Target sequence, a globin from Pseudomonadota: MKDIAQAIGRATVDAVVADFYTRVRAHPRLSIPFARVADWPRHEAHIAHFWWTSLGGERYLDVDYRVGPKHVEVGVTDALLDDWLALFATTLADHLPDELAAPWYERAARIGQSLLFLAAFAGHPHGGAPGGRA

Starting binder, a 77-residue helical minibinder: NEKEEEDKEFLERLKEKLFEYVQKVKKIKGRENYSAAKKEFEKLLEGFEDLFKFFFPEEIFEDLEKLLREIEKELRQ

The predicted pose of the binder on its target:
């Protein structure tokens, strides 16, 4: 696990994250809940740092940035997670061989399942039926 | 403050749900079904550890780790 970040490399983690969120912004369903992001370069930098450290890399941002449970629980549904993971898998395959893409994907999938569990009791997704995917 | 109170209320609700889930797992009949459910629960906890290190203040994360250990102990009873 610790060797995953080093085998991928920080530049590649950054590239995957940037490419992925470019695809998210163009995606017919995923773009909707992500429309509220105001500063994409900053958002992407924080997500890249998250994945780097999650894959075993050393911290490189001096941030005490934490978000409360509301940010963790916003809008995750089974359908959105499926769309997210499918798009992420395609993005990973475009940047990495399977031996490096697979462990990163599996970690994303585990985190996604934990988010779904949290959504079950944190309150409703906003917007009911028309906005239920947010 | 309001954020700190929301975090604590969230952790209390999470504790209740995780204990409820543990009780369901403990009642599963059949060794294969129980083993599969236990493995899925362990994966769920791993996902929480990653999320909570990043999204919660250190004080809350320590309380969560203690909670997760209590839940794992309950599962083995």
């Amino acid at each position: 696990m610790k060797d995953i970040a080093q085998a991928i490399g920080r530049a590649t983690v950054d590239a995957v994250v940037a490419d992925f969120y470019t695809r998210v912004r163009a995606h017919p369903r995923l773009s909707i809940p992500f429309a509220r992001v105001a500063d994409w370069p900053r958002h992407e930098a924080h997500i890249a740092h998250f994945w780097w450290t999650s894959l075993g890399g050393e911290r490189y941002l001096d941030v005490d940035y934490r978000v409360g449970p509301k940010h963790v629980e916003v809008g995750v549904t089974d359908a959105l997670l499926d769309d997210w993971l499918a798009l992420f898998a395609t993005t990973l395959a475009d940047h990495l061989p399977d031996e490096l893409a697979a462990p990163w994907y599996e970690r994303a999938a585990r985190i996604g399942q934990s988010l779904l569990f949290l959504a079950a009791f944190a309150g409703h997704p906003h917007g009911g039926a028309p906005g239920g995917r947010a | 403050n309001e954020k700190e109170e929301e975090d604590k209320e969230f952790l209390e609700r999470l504790k209740e749900k995780l204990f409820e889930y543990v009780q369901k797992v403990k009642k599963i009949k059949g060794r294969e079904n129980y083993s599969a459910a236990k493995k899925e629960f362990e994966k769920l906890l791993e996902g929480f550890e990653d999320l909570f290190k990043f999204f919660f203040p250190e004080e809350i994360f320590e309380d969560l780790e203690k909670l997760l250990r209590e839940i794992e102990k309950e599962l083995r009873q």

The site centered on a target helix offering positive charge at Arg107 and Arg110, a polar Ser114, and a hydrophobic surface formed by Ile111, Leu115, Phe117, Leu118 and Phe121. Target Phe50 and the stretch around Arg66 and Pro69 extended it. The binder's first helix lay mainly against target Phe117 and Phe121, while its second covered the arginines and Ser114 and reached Phe50. The structures and binding outcomes here are all predictions, with no measured affinities behind them.

## Variant 1: positions 7 and 47

D7W/G47Y was computed to be unfavorable relative to the starting design. Binder Asp7 had only grazed target Pro69, and Gly47 had sat close to target Arg110, Ile111 and Ser114. The variant could not be placed reliably on the target. Glycine lets helices approach closely, so a tyrosine there may have lacked room.

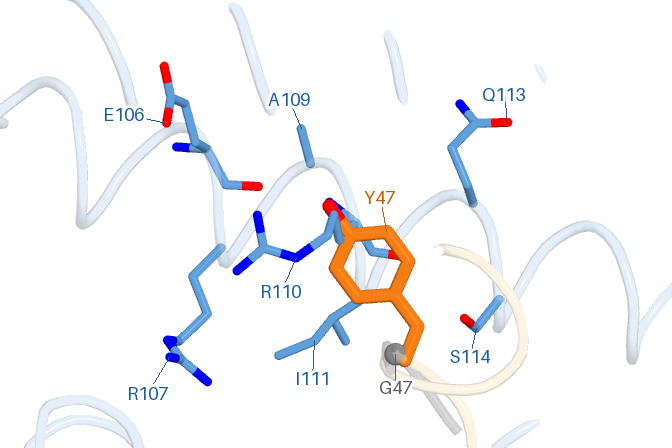
G47Y laid onto the earlier design's pose near target Arg110, Ile111 and Ser114, with the old side chain gray, the new one orange and target residues blue. Dashes in these pictures mark polar contacts in a single prediction; the text goes by what most predictions agree on, which may be fewer bonds.

## Variant 2: positions 44, 54 and 58

With L44Q/F54L/E58Q, predicted affinity fell. Binder Leu44 had rested against target Ser114 and Phe117, and Phe54 against target Phe50, while Glu58 hardly met the target. No dependable binding arrangement emerged. A polar amide at 44 and the loss of a ring at 54 could each have weakened hydrophobic packing.

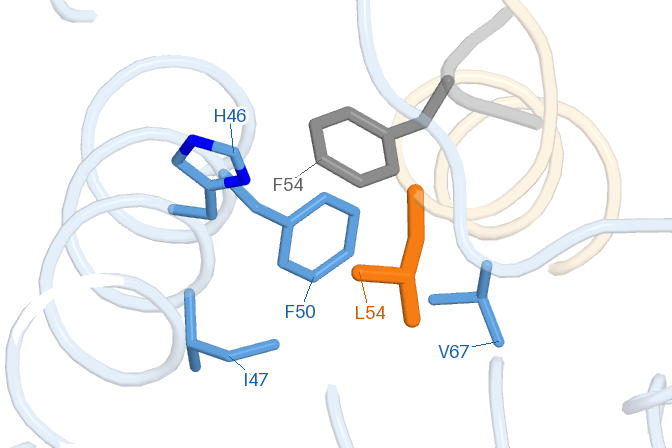
F54L with target His46, Ile47, Phe50 and Val67.

## Variant 3: positions 46, 48 and 50

Computed binding went down for E46V/F48Y/D50E. Binder Glu46 and Asp50 had formed salt bridges with target Arg110 and Arg107, respectively, and Phe48 had nestled against target Ser114, Phe117 and Leu118. The new contacts were uncertain, but removing a charge at 46 or burying a hydroxyl at 48 was a plausible cost.

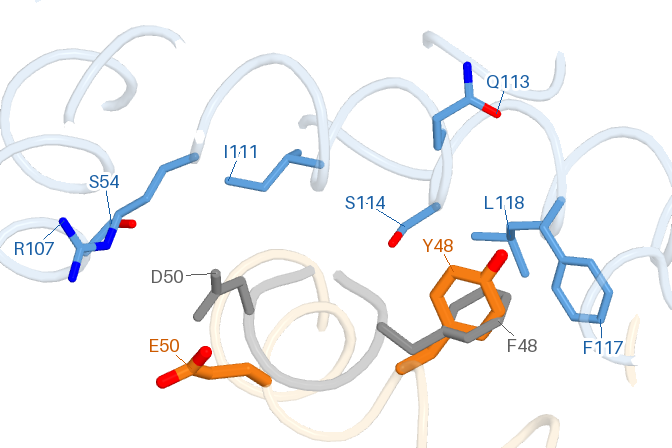
D50E and F48Y with target Arg107, Ile111, Ser114, Phe117 and Leu118.

## Variant 4: positions 10, 44 and 54

F10H/L44N/F54D made predicted affinity fall sharply. Binder Phe10 had covered target Pro69, Glu73, Leu118 and Phe121, while Leu44 and Phe54 had met the target's aromatic rings. All three became polar or charged, probably leaving those largely nonpolar surfaces poorly matched, and no convincing complex was predicted.

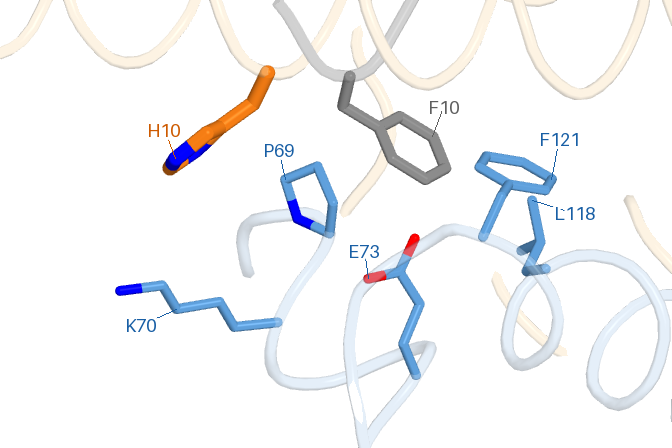
F10H laid onto the earlier design's pose near target Pro69, Glu73, Leu118 and Phe121.

## Variant 5: positions 7, 10 and 46

D7V/F10M/E46Q left computed binding about the same. Binder Val7 brushed target Pro69 as aspartate had. Met10 kept target Pro69 and Leu118 but gave up Glu73 and Phe121, and Gln46 lay against target Arg110 without the former salt bridge. Neither that bridge nor the ring at 10 appeared essential in this combination. The changes were not kept.

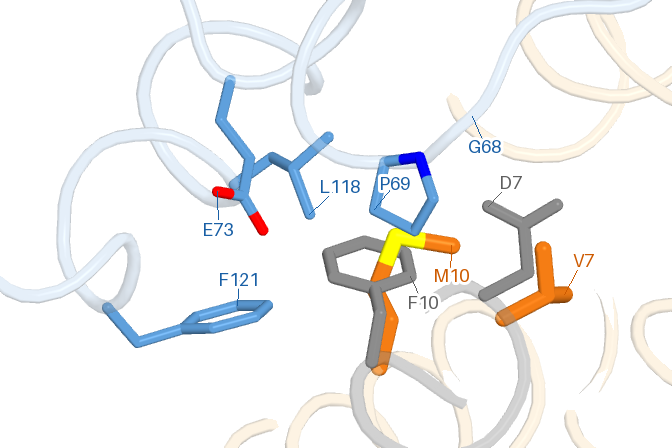
F10M and D7V with target Pro69, Glu73, Leu118 and Phe121.

## Variant 6: position 47

G47Y on its own was computed to be unfavorable. The binder's glycine had lightly touched target Arg110, Ile111 and Ser114; with tyrosine, the binder had no reliable placement. This isolated one change from variant 1 and supported the inference that a large ring did not fit between the helices.

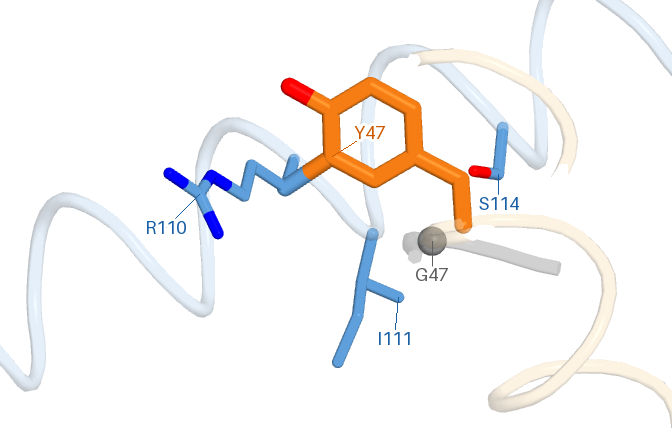
G47Y with target Arg110, Ile111 and Ser114.

## Variant 7: position 55

Predicted affinity was essentially unchanged by F55V. Binder Phe55 had packed against target Val67 and Val72, whereas the smaller valine only skimmed Tyr65 and Gly68. Binder Leu14 also lost its contact with target Phe117. These losses did not explain the neutral outcome, and the starting design remained the running best.

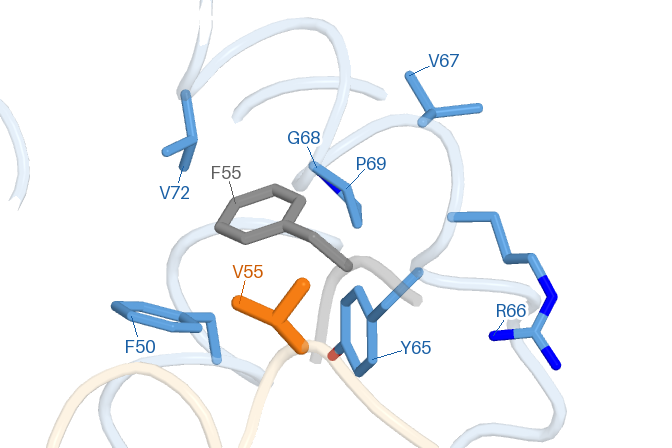
F55V with target Tyr65, Val67, Gly68 and Val72.

## Variant 8: positions 18, 21 and 50

For L18Y/Y21I/D50G, computed binding went down. Binder Leu18 and Tyr21 had both leaned on target Phe117, and Asp50 had paired with target Arg107. The variant's position was unresolved. Reshaping the surface around Phe117 may have hurt, as may replacing an acid with glycine, which also tends to destabilize helices.

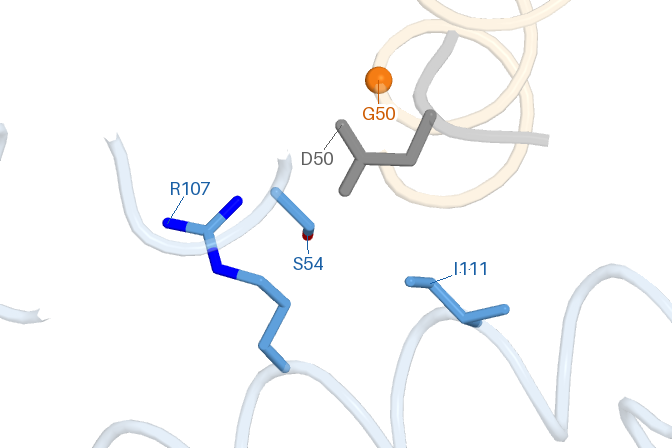
D50G with target Ser54, Arg107 and Ile111.

## Variant 9: positions 7, 10 and 52

Predicted affinity fell with D7N/F10S/F52H. Binder Phe10 and Phe52 had shared target Leu118, while Asp7 was peripheral. No trustworthy complex resulted. Unlike the methionine tolerated earlier at 10, serine offered little hydrophobic surface, though its effect could not be separated from the other changes.

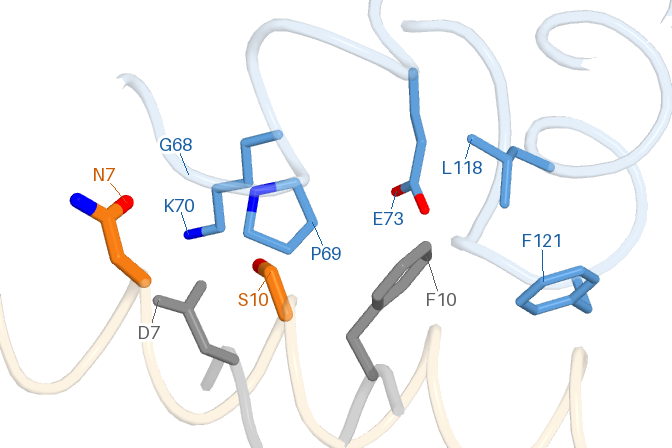
F10S and D7N laid onto the earlier design's pose near target Pro69, Leu118 and Phe121.

## Variant 10: positions 50, 54 and 58

With D50E/F54Y/E58P, predicted affinity rose sharply. Binder Phe54 had packed only against target Phe50; Tyr54 retained that contact, hydrogen-bonded to His49 and lay against His49 and Arg59. Tyrosine seemed suited to a hydrophobic patch with a polar rim.

The longer Glu50 kept aspartate's contacts with target Arg107 and Ile111 and added a salt bridge to Arg110. Pro58, at the start of the binder's third helix, made no lasting contact, where glutamate had grazed target Arg66. No single change could be credited, and all three entered the running best.

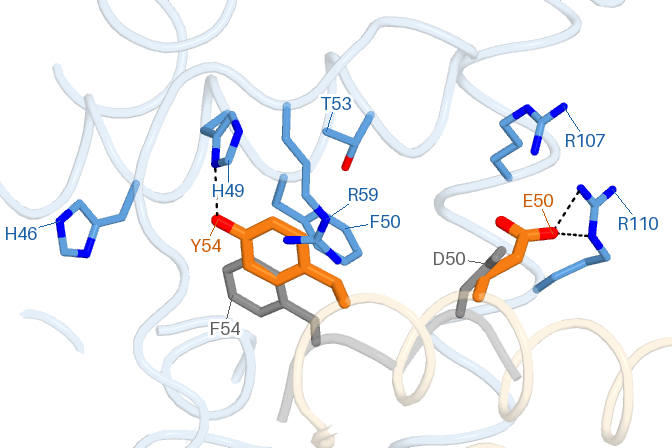
F54Y and D50E with target His49, Phe50, Arg59, Arg107 and Arg110.

## Variant 11: positions 3, 50 and 54

K3E/E50D/Y54F was computed to be unfavorable against the new running best. Binder Asp50 still bridged target Arg107 and Arg110, but Phe54 lost His49 and Arg59, settling against target Phe50 and Tyr65. This hinted that the tyrosine hydroxyl mattered. However, the acid at 50 was also shorter, and Glu3 lost lysine's faint contact with target Arg66.

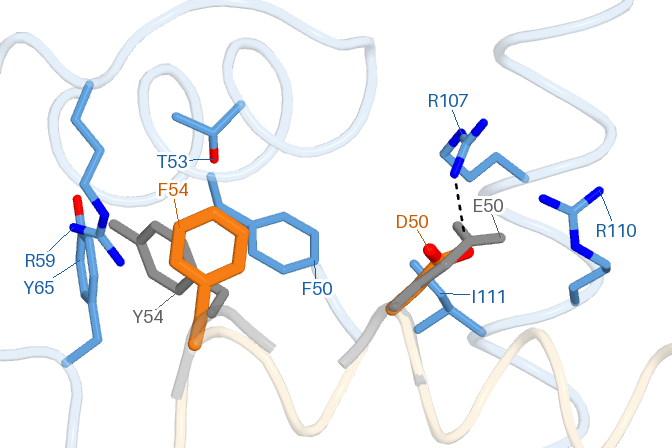
Y54F and E50D with target Phe50, Arg59, Tyr65, Arg107 and Arg110.

## Variant 12: positions 18 and 48

Computed binding went down steeply with L18D/F48V. Binder Leu18 and Phe48 had both pressed on target Phe117, with Phe48 also reaching Ser114 and Leu118. The variant found no well-defined position. A charge beside the target's ring and a smaller side chain at the center of the interface were both likely liabilities.

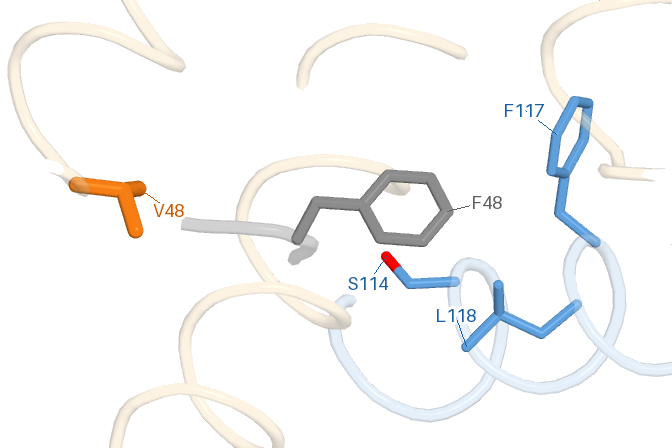
F48V laid onto the earlier design's pose near target Ser114, Phe117 and Leu118.

## Variant 13: positions 43 and 44

K43N/L44I was computed to be favorable, and both changes were carried forward. Binder Asn43 touched target Arg110 as lysine had, perhaps with less repulsion now that its positive charge was gone. Ile44 preserved leucine's contact with target Phe117 and the backbone hydrogen bond to Ser114, while its packing shifted from Ser114 to Gln113. Either charge relief or shape could have contributed.

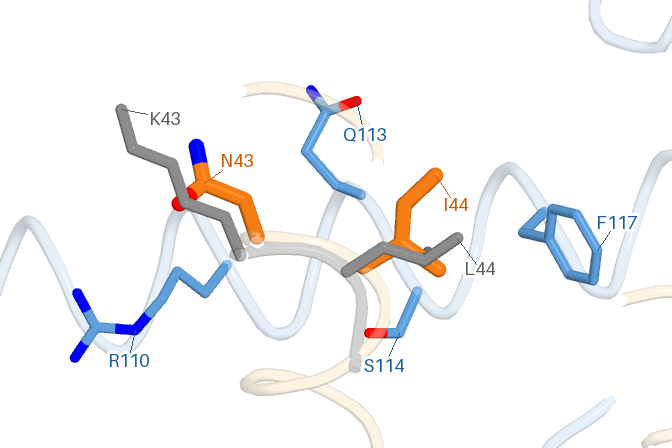
L44I and K43N with target Arg110, Gln113, Ser114 and Phe117.

## Variant 14: positions 7, 18 and 40

D7A/L18Q/E40N brought a large fall in predicted affinity. In the running best, binder Asp7 now formed a salt bridge with target Arg66, Leu18 met Phe117, and Glu40 scarcely reached Gln113 and Arg133. The variant gave no credible complex. Removing the bridging acid and making position 18 polar were the likelier causes.

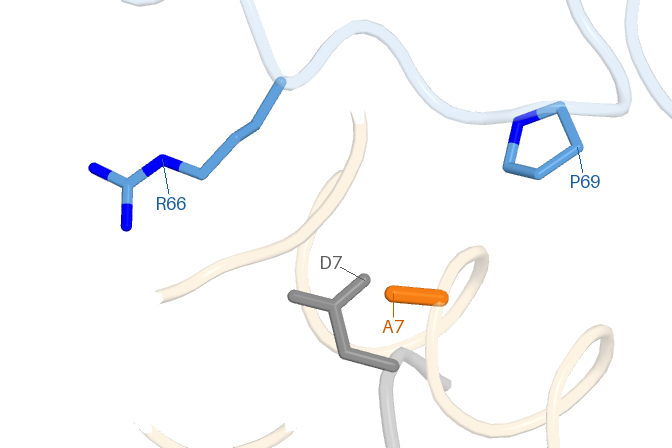
D7A with target Arg66 and Pro69.

## Variant 15: position 18

L18W was computed to be strongly unfavorable. Binder Leu18 had fitted against target Phe117, but with tryptophan the binding geometry became uncertain. Hydrophobic character alone was apparently insufficient: the bulky indole may have crowded Phe117 or disturbed the packing of the binder's own helices.

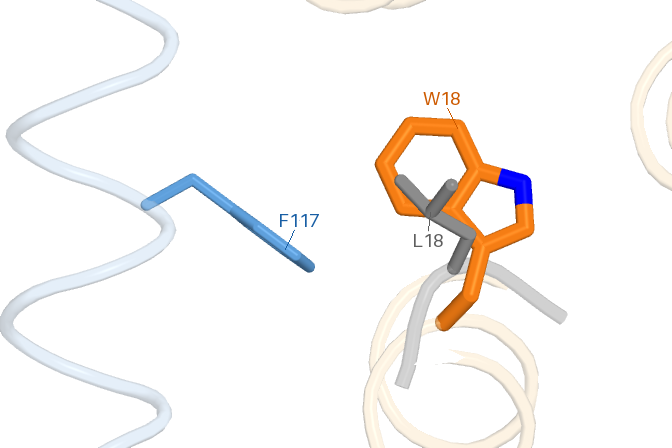
L18W with target Phe117.

## Variant 16: positions 50 and 56

After E50I/F56I, computed binding went down. Binder Ile50 still touched target Arg107 and Ile111 but could not make glutamate's salt bridges to Arg107 and Arg110. In the binder's loop, Ile56 lost phenylalanine's marginal contact with target Tyr65. The missing charge seemed the stronger explanation, although it was not isolated.

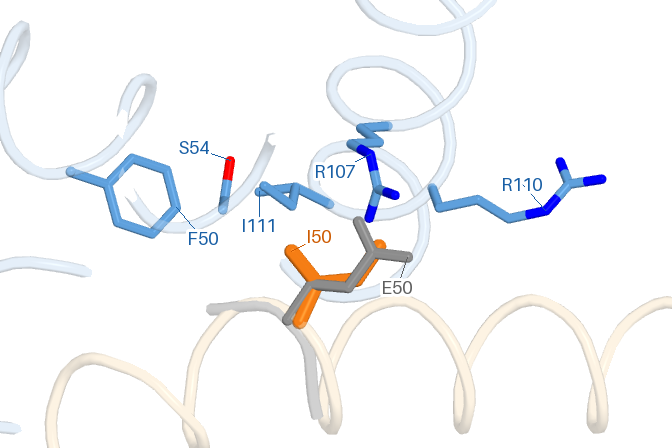
E50I with target Arg107, Arg110 and Ile111.

## Variant 17: position 53

Predicted affinity rose with K53A, which joined the running best. Both lysine and alanine at this binder position only brushed target Arg59, so the contacts did not explain the gain. Alanine may have stabilized the second helix or eased repulsion from the nearby arginine.

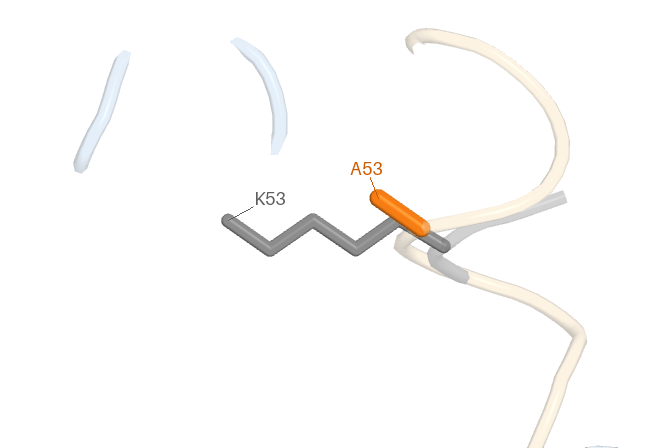
K53A, with no target residue close enough to be drawn.

## Variant 18: positions 44, 46 and 48

I44V/E46K/F48M sent computed binding down. Binder Val44 kept isoleucine's contacts, but Lys46 replaced the salt bridge to target Arg110 with a meeting of like charges. Met48 retained target Phe117, Leu118 and the backbone hydrogen bond to Ser114, though it no longer packed against that serine. New contacts from binder Phe41 to target Phe117 and binder Phe52 to Leu118 evidently did not compensate. Repulsion and looser packing were both possible causes.

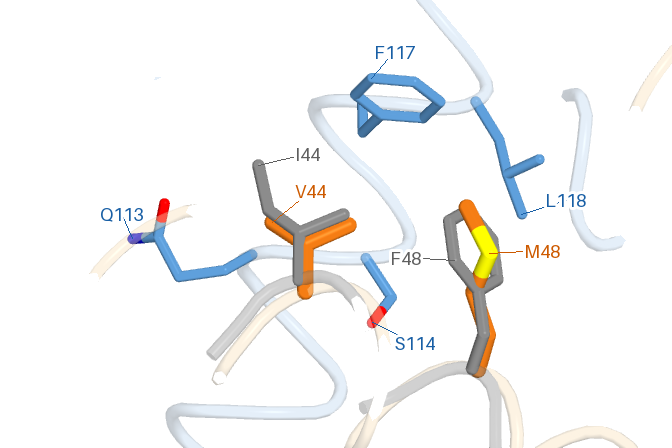
F48M and I44V with target Gln113, Ser114, Phe117 and Leu118.

## The resulting design

Variant 17 was the overall best, carrying K43N/L44I/D50E/K53A/F54Y/E58P. Its predicted affinity was far above that of the start, and its interface was modelled with confidence.

Final binder sequence: NEKEEEDKEFLERLKEKLFEYVQKVKKIKGRENYSAAKKEFENILEGFEELFAYFFPPEIFEDLEKLLREIEKELRQ

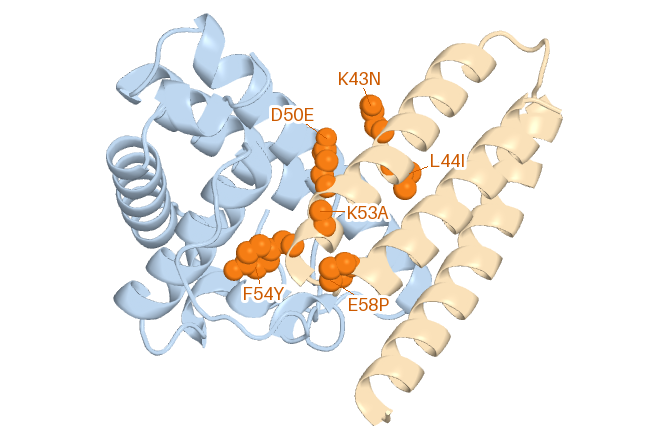
The whole final complex, with the target pale blue, the binder pale orange and side chains that differ from the start as orange spheres.

## What the predictions favored

The predictions favored a closely fitted hydrophobic surface over target Phe117 and Leu118, supplied by binder Phe10, Leu18, Tyr21, Ile44 and Phe48, with backbone hydrogen bonds linking positions 44 and 48 to target Ser114. Binder Leu51, Tyr54 and Phe55 covered target Phe50, and the tyrosine added a hydrogen bond to His49. Methionine at 10 and valine at 55 appeared tolerable in the starting design.

Near the target's arginines, the predictions favored acidic or neutral binder residues: Glu46 and Glu50 paired with Arg110, Asp7 paired with Arg66, and uncharged residues replaced the lysines at 43 and 53. Of the retained changes, only K53A was tested alone.

The clearest things to avoid were large aromatic rings in place of binder Gly47 or Leu18, each of which lowered predicted affinity by itself. Less directly, the combined changes argued against polar replacements at 10, 18 and 44, replacing Phe48, removing the acid at 50, and placing a positive charge at 46 opposite target Arg110.